Side-chain swaps in a nanobody modelled against CutA

The nanobody covered a surface of the divalent-cation tolerance protein CutA that combined helices, strands and loops, with acidic side chains set among aromatic ones. Every structure and binding outcome described here came from computation rather than experiment.

Target sequence: MSDSNHDFCVVLTTTNDDENKHAIIKALLSKQLAACIQEIPMTSHYVWQEEVCHDSETLLVIKSKKSLYTLVEESIRELHNYEVPQIVQLDIAAGFQPYLSWIAANTLETQKH

Starting nanobody: QVQLVESGGGLAKPGGSLRLSCVATGTFRRIYTMGWYRQAPGKDRELVAEISRGRRTKYADSVKGRFTISRDDAKNAVYLQMSDLKSEDTAVYYCNIILARFMPGDREKNSYWGQGTRVTVSS

Predicted structure:
């Protein structure tokens, strides 16, 4: 298995709706686009009409491979209840190799670029 | 402005069928969820069925197997096919849509309701 620290990523997205959260989780896992998804309740603070506001949201922490990012992003966009959701990729610069190997074993194999 | 127009209600006999339609018109963002709710006299409004953009459906237990929800995104329409109607289905049926929120932090109104269409099931 050709696993390196630079092949893996975490994808972050947020939603304010429990059904949307479950739909995204189910789709990514059933399509093997993620090995694991952690959900974290959170409060988002932002400015709306010149006032500081806040919302309760859930952050999804999606464990995957960089080669799958485009498919992960598209699957989230297809299902998300926002038009312009947060979807960002964070590279895993270093990791415990058995864990990284587990990510590879539980996600789709893709062709090289 | 968003306007919802329901149609298809009316009188039915037990065991009969009706098809409700709701069309959203106006200028608005993509519709994420479309659904039907109902309210019988003296009772609270309750969910009957809803369908999301990904075609995921949710039904009240009391209508599973008898009612089918569907949507037509080109017409911004949602439909409720009601079969095997029962007297307990008598209510005013309301169409609801929820628009996609534009982005995190967008607090613009995104939920809209129709004025209702009456369904009466009587022996």
């Amino acid at each position: 298995m050709s696993d390196s620290n630079h092949d893996f990523c975490v994808v972050l997205t947020t939603t304010n709706d429990d059904e949307n959260k479950h739909a995204i989780i189910k789709a990514l896992l059933s399509k093997q686009l993620a090995a694991c998804i952690q959900e974290i309740p959170m409060t988002s603070h932002y400015v709306w009409q010149e006032e500081v506001c806040h919302d309760s949201e859930t952050l999804l922490v999606i464990k995957s491979k960089k080669s799958l990012y485009t498919l992960v992003e598209e699957s989230i966009r297809e299902l998300h209840n926002y038009e312009v959701p947060q979807i960002v990729q964070l590279d895993i610069a270093a990791g415990f190799q058995p864990y990284l190997s587990w990510i590879a074993a539980n996600t789709l194999e893709t062709q090289k670029h | 402005q968003v306007q919802l127009v329901e149609s298809g209600g009316g009188l039915a006999k037990p065991g009969g069928s009706l098809r409700l339609s709701c069309v959203a018109t106006g200028t608005f963002r993509r519709i994420y969820t479309m659904g039907w709710y109902r309210q019988a006299p003296g009772k609270d409004r309750e969910l009957v069925a809803e369908i999301s953009r990904g075609r995921r459906t949710k039904y009240a237990d009391s209508v599973k197997g008898r009612f089918t929800i569907s949507r037509d995104d080109a017409k911004n329409a949602v439909y409720l096919q009601m079969s095997d109607l029962k007297s307990e289905d008598t209510a005013v049926y309301y169409c609801n849509i929820i628009l996609a929120r534009f982005m995190p932090g967008d607090r613009e109104k995104n939920s809209y309701w129709g004025q209702g269409t009456r369904v009466t099931v009587s022996s």

Residues are numbered sequentially along each chain, not by an antibody scheme. All swaps were in the binder, and each variant was compared with its parent, the best design up to that point.

1. In R30Y+R53A+G105L, Arg30 had formed a salt bridge with target Glu83, both arginines had hydrogen-bonded to target backbone, and Gly105 had grazed target Tyr46 and Trp48. The variant was predicted to underperform the parent by far. No reliable pose emerged, so lost polar bonds and added bulk were only possible explanations.

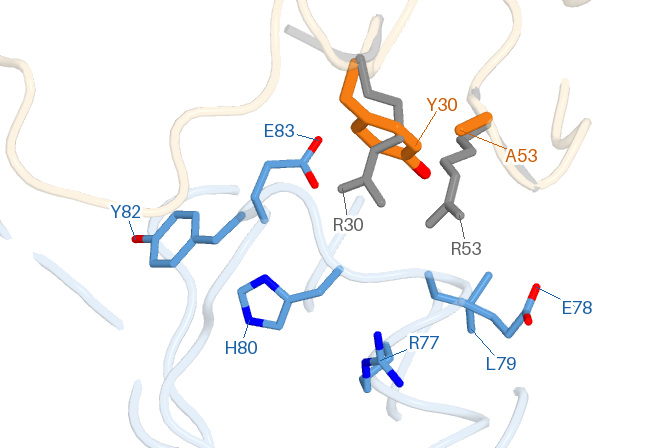
R30Y and R53A laid onto the parent's pose near target Glu78, His80 and Glu83, with old side chains gray, new ones orange and target residues blue. These views use one predicted model apiece and draw its polar contacts as dashes; the text follows the consensus of the predictions, so the two can differ.

2. P104V+G105Y+D106G rewrote a CDR3 stretch in which Pro104 had rested on target Tyr82 and Asp106 on target Trp48. The swaps were predicted to be detrimental to binding. The placement became uncertain, perhaps because the proline and glycine had shaped the loop.

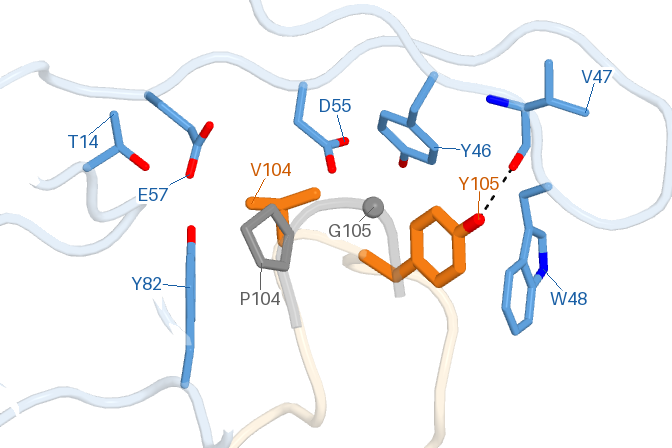
P104V and G105Y near target Tyr46, Trp48 and Tyr82.

3. Before Y32I+F102I+R107Q, Tyr32 had hydrogen-bonded to target Asn20, Phe102 had packed on target Glu83 and Val84, and Arg107 had paired with target Asp55. The modelled binder probably held less tightly. Ile102 kept only its backbone bonds, Ile32 only packing on target Asn81, and Gln107 only packing on target Trp48. The lost polar contacts plausibly contributed.

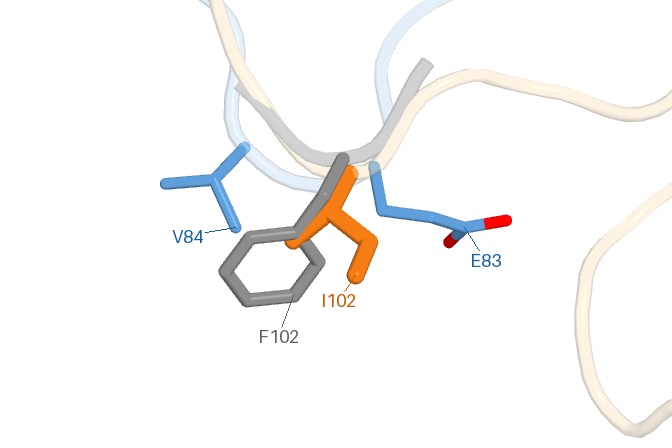
F102I beside target Glu83 and Val84.

4. R30K+F102L+S111N altered two residues that had packed on target Glu83, plus a serine without steady contact. Predicted performance was about level with the parent, which was retained. Lys30 lacked the salt bridge and Leu102 kept only backbone bonds, although Arg53 gained a bond to the backbone of target His80. Neither original side chain appeared indispensable.

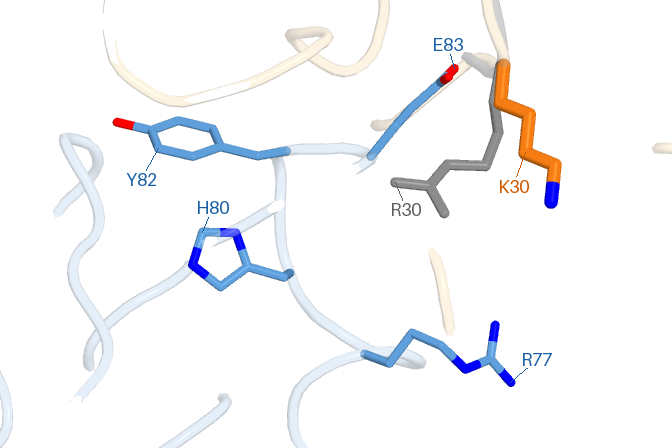
R30K near target Arg77, His80 and Glu83.

5. R30N+F102I+E108S revisited positions 30 and 102 and shortened Glu108, which had lain against target Trp48. The predicted effect was roughly neutral, and the parent stayed. Asn30 hydrogen-bonded to target Glu83 while Arg53 took up a salt bridge with it, possibly compensating. Ile102 again preserved the backbone bonds, suggesting that these mattered more than its side chain.

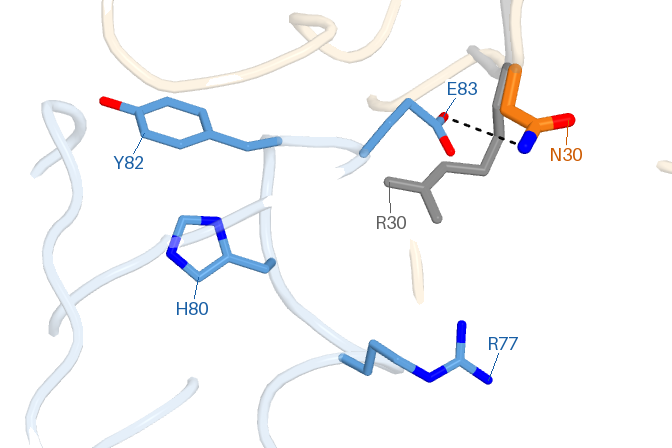
R30N near target His80, Tyr82 and Glu83.

6. R30K+R101Q+F102M combined swaps at the same two positions with replacement of Arg101, which had formed a salt bridge with target Asp55. The binder was expected to hold more tightly and became the parent. Gln101 hydrogen-bonded to target Asn16 and kept the backbone bonds to target Asn81 and Glu83, while Lys30 and Met102 packed on Glu83. A neutral amide may have suited this site, though no swap was isolated.

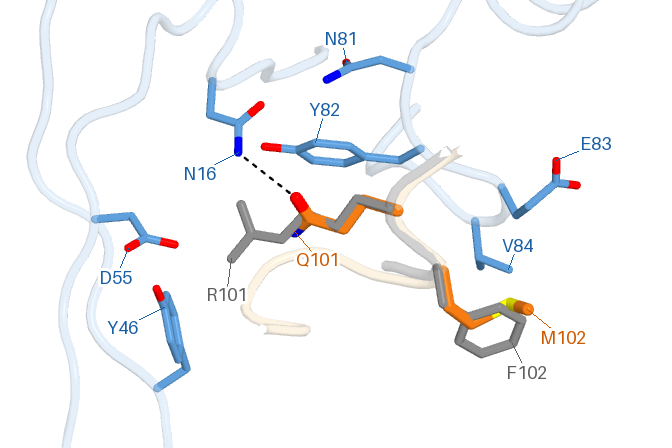
R101Q and F102M among target Asn16, Asp55, Glu83 and Val84.

7. In A100N+E108S+K109P, Ala100 had touched target Glu83, Glu108 had touched target Trp48, and Lys109 had lacked a steady partner. The variant outperformed the parent in the prediction and replaced it. Asn100 packed along target Asn81 to Glu83 and hydrogen-bonded to Glu83 and the His80 backbone. These bonds offered the likeliest explanation, although Pro109 might have stiffened the loop without touching the target.

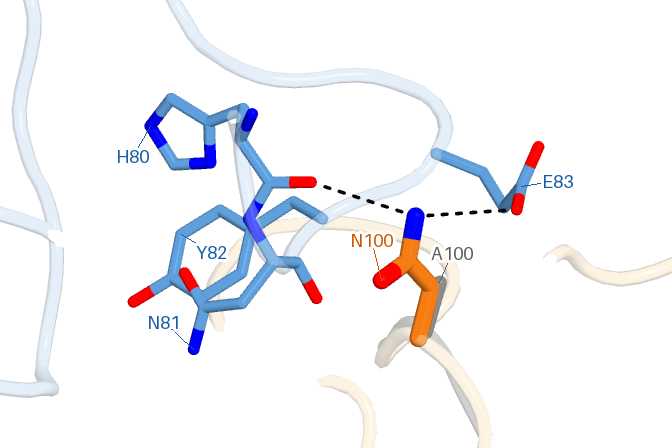
A100N against target His80, Asn81, Tyr82 and Glu83.

8. M102L+P104R+S108E changed the methionine on target Glu83, the proline on target Tyr82 and a serine that brushed target Trp48. The set was predicted to be strongly detrimental, and gave no dependable pose. Because Leu102 and Glu108 had been tolerated earlier, suspicion fell on the long, charged arginine replacing proline.

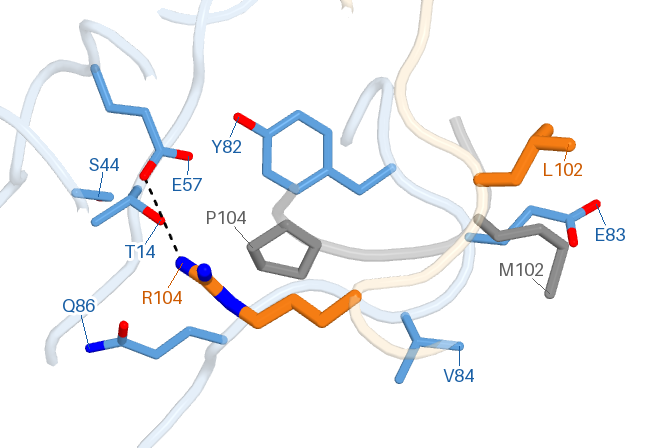
M102L and P104R near target Glu57, Tyr82 and Val84.

9. T33I+S52P+M103F replaced two residues without steady contacts and Met103, by then only skimming target Tyr82 and Val84. Modelled binding was probably tighter, and all three swaps were carried forward. Phe103 packed on target Val84, a reasonable nonpolar match. Ile33 and Pro52 still made no lasting contact, so any contribution was presumably indirect.

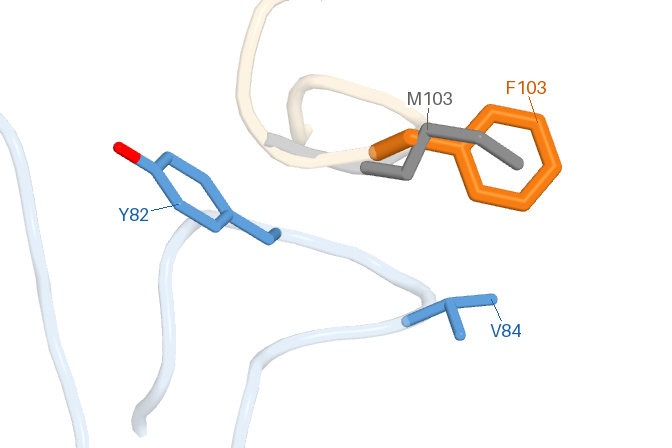
M103F beside target Tyr82 and Val84.

10. Before K30E+G54Y+N100D, Lys30 had bonded to the backbone of target Arg77, Gly54 had grazed target Ala23 and Leu79, and Asn100 had bonded to target His80 and Glu83. The variant was predicted to fall behind the parent. Both new carboxylates lay near target Glu83, and Asp100 lacked the amide's hydrogen bonds. Repulsion likely outweighed the new packing of Tyr54 on target Glu19, Asn20 and Ala23.

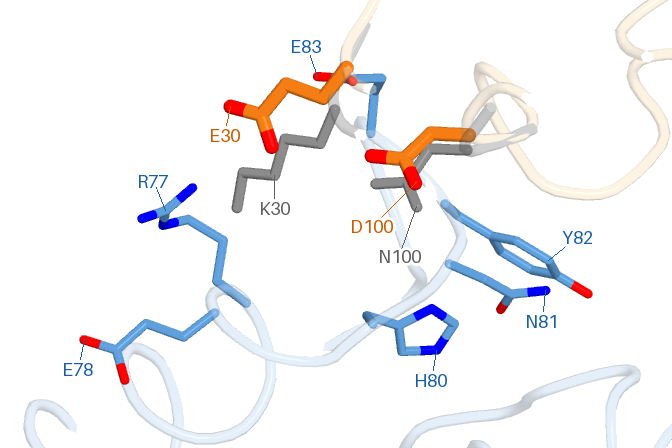
N100D and K30E near target Arg77, His80 and Glu83.

11. R56F+P104A+D106G removed a salt bridge with target Glu19 and the side chains resting on target Tyr82 and Trp48. The predicted harm to binding was large. Phe56 lay on target Ala23 and Lys26 instead, Ala104 still touched Tyr82, and Gly106 lost steady contact. A looser CDR3 may have compounded the missing charge pair.

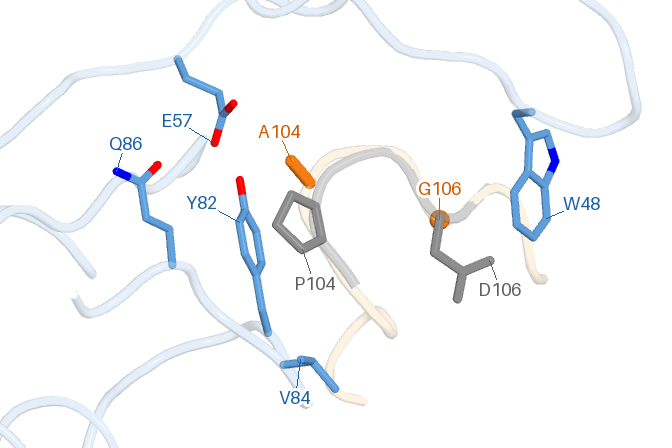
P104A and D106G near target Trp48 and Tyr82.

12. In Y32F+F103Y+P104V, Tyr32 had hydrogen-bonded to target Asp17 and the Asn20 backbone, while Phe103 and Pro104 had packed on target Val84 and Tyr82. The model indicated a probably weaker hold. Phe32 kept the packing but not the hydrogen bonds, Tyr103 made only glancing contact, and Val104 touched target Glu57 and Tyr82. The missing hydroxyl at position 32 was one plausible cause.

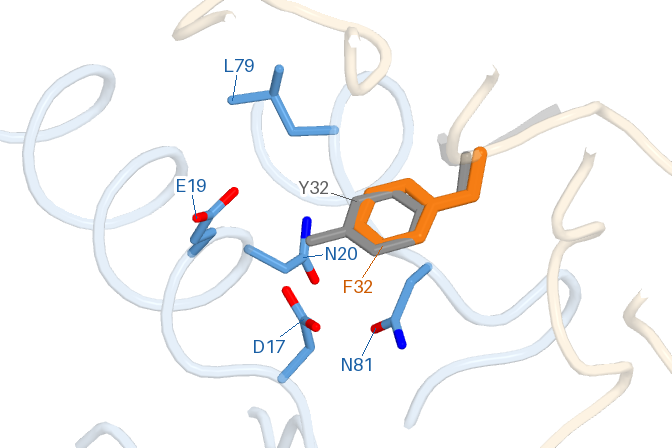
Y32F among target Asp17, Asn20 and Asn81.

13. K30R+Y32N+F103R changed the lysine near target Arg77, the tyrosine covering target Asp17, Asn20 and Asn81, and the phenylalanine on target Val84. Predicted performance fell far below the parent's. Arg30 formed a salt bridge with target Glu83 but sat near the like charge of Arg77, while Asn32 and Arg103 scarcely reached the target. Losing both aromatic rings probably cost more than the bridge returned.

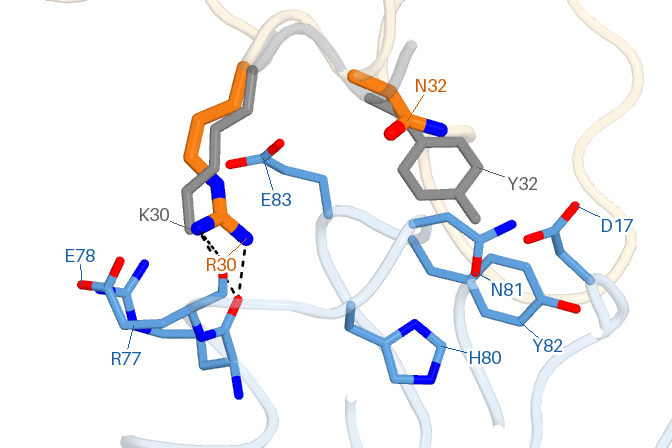
K30R and Y32N near target Asp17, Arg77, Asn81 and Glu83.

14. K30N+Y32N+G105A altered the same CDR1 pair and the glycine that skimmed target Tyr46, Trp48 and Asp55. The combination was predicted to be severely detrimental. Asn30 bonded to target Glu83 and Ala105 touched Tyr46, but Asn32 made almost no contact and Arg56 lost target Glu19. Asparagine seemed too short to stand in for tyrosine.

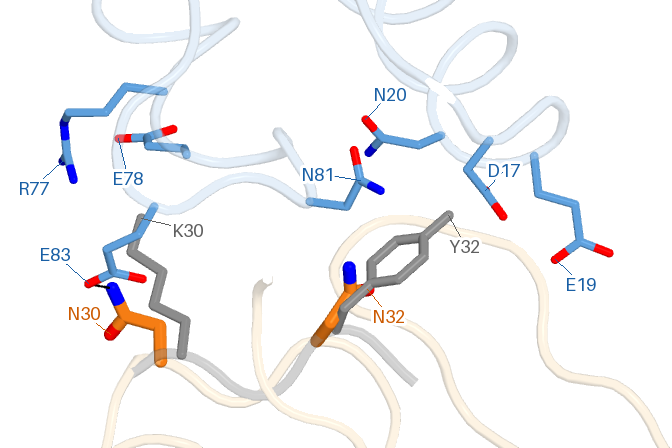
Y32N and K30N near target Asn20, Asn81 and Glu83.

15. K30I+G105A+S108F replaced the lysine bonded to target Arg77 and Glu83, and two small residues at the edge of target Trp48. The binder was expected to hold far less tightly. No trustworthy pose was available to explain this, though even a methyl group at position 105 may have disturbed the loop.

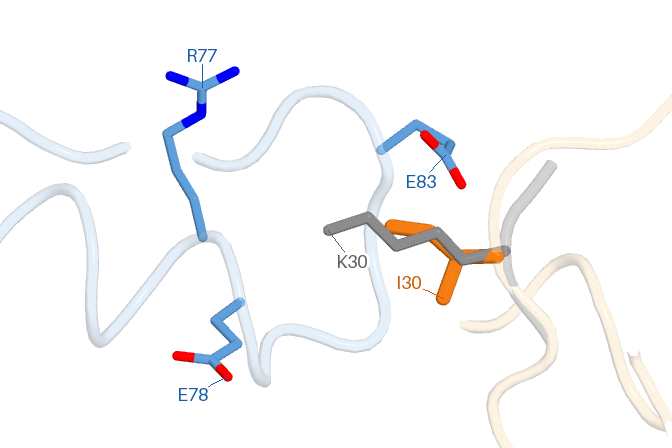
K30I laid onto the parent's pose near target Arg77, Glu78 and Glu83.

16. K30Y+N100W+G105L enlarged two residues that had bonded to target Glu83, along with the glycine beside target Tyr46 and Trp48. The variant was predicted to trail the parent by a wide margin. Its pose was unresolved, but crowding at closely fitted sites was a plausible reason.

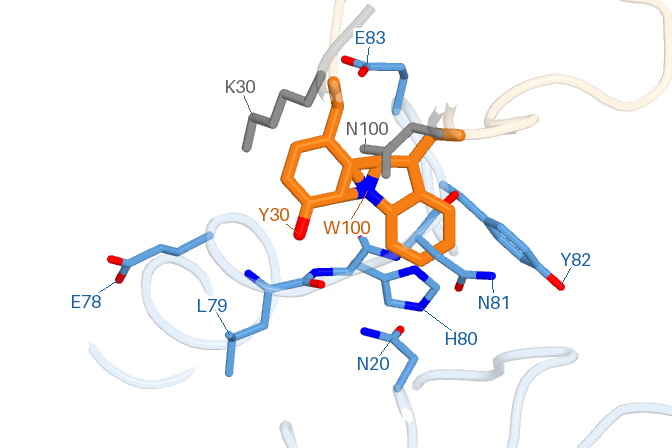
N100W and K30Y laid onto the parent's pose near target His80, Asn81 and Glu83.

The best design was variant 9, which carried R30K+T33I+S52P+A100N+R101Q+F102M+M103F+E108S+K109P. It was predicted to bind far better than the starting nanobody, with a confidently modelled interface.

Final nanobody: QVQLVESGGGLAKPGGSLRLSCVATGTFRKIYIMGWYRQAPGKDRELVAEIPRGRRTKYADSVKGRFTISRDDAKNAVYLQMSDLKSEDTAVYYCNIILNQMFPGDRSPNSYWGQGTRVTVSS

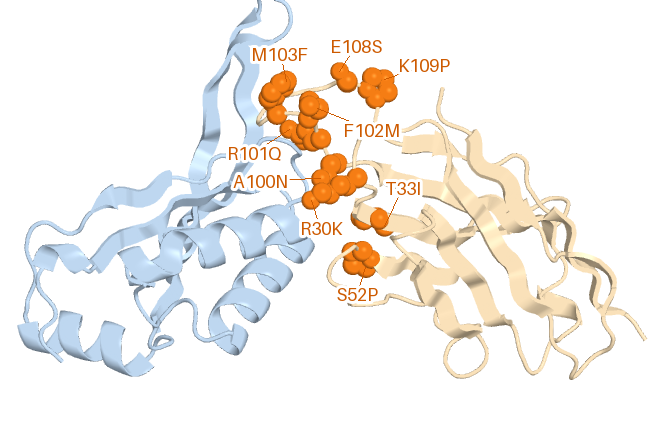
The final complex, with the target pale blue, the binder pale orange and side chains that differ from the start as orange spheres.

Overall, the predictions favored a binder whose residues 101 and 102 paired backbone to backbone with the target loop from Asn81 to Val84. They favored neutral amides at binder positions 100 and 101, phenylalanine at 103 against target Val84, and Pro104 on target Tyr82, followed by Gly105. Position 102 accepted several hydrophobic side chains, and position 30 accepted lysine, arginine or asparagine. Around this core, the preferred design kept Tyr32 for target Asp17 and Asn20, Arg53 for target backbone, Arg56 and Arg107 for target Glu19 and Asp55, and Asp106 against target Trp48.

The predictions disfavored acidic groups near target Glu83, hydrophobic residues at position 30, a bulky ring at 100, and any tested replacement of Tyr32, Pro104 or Gly105. Because the swaps always came in groups, each of these preferences remained an inference.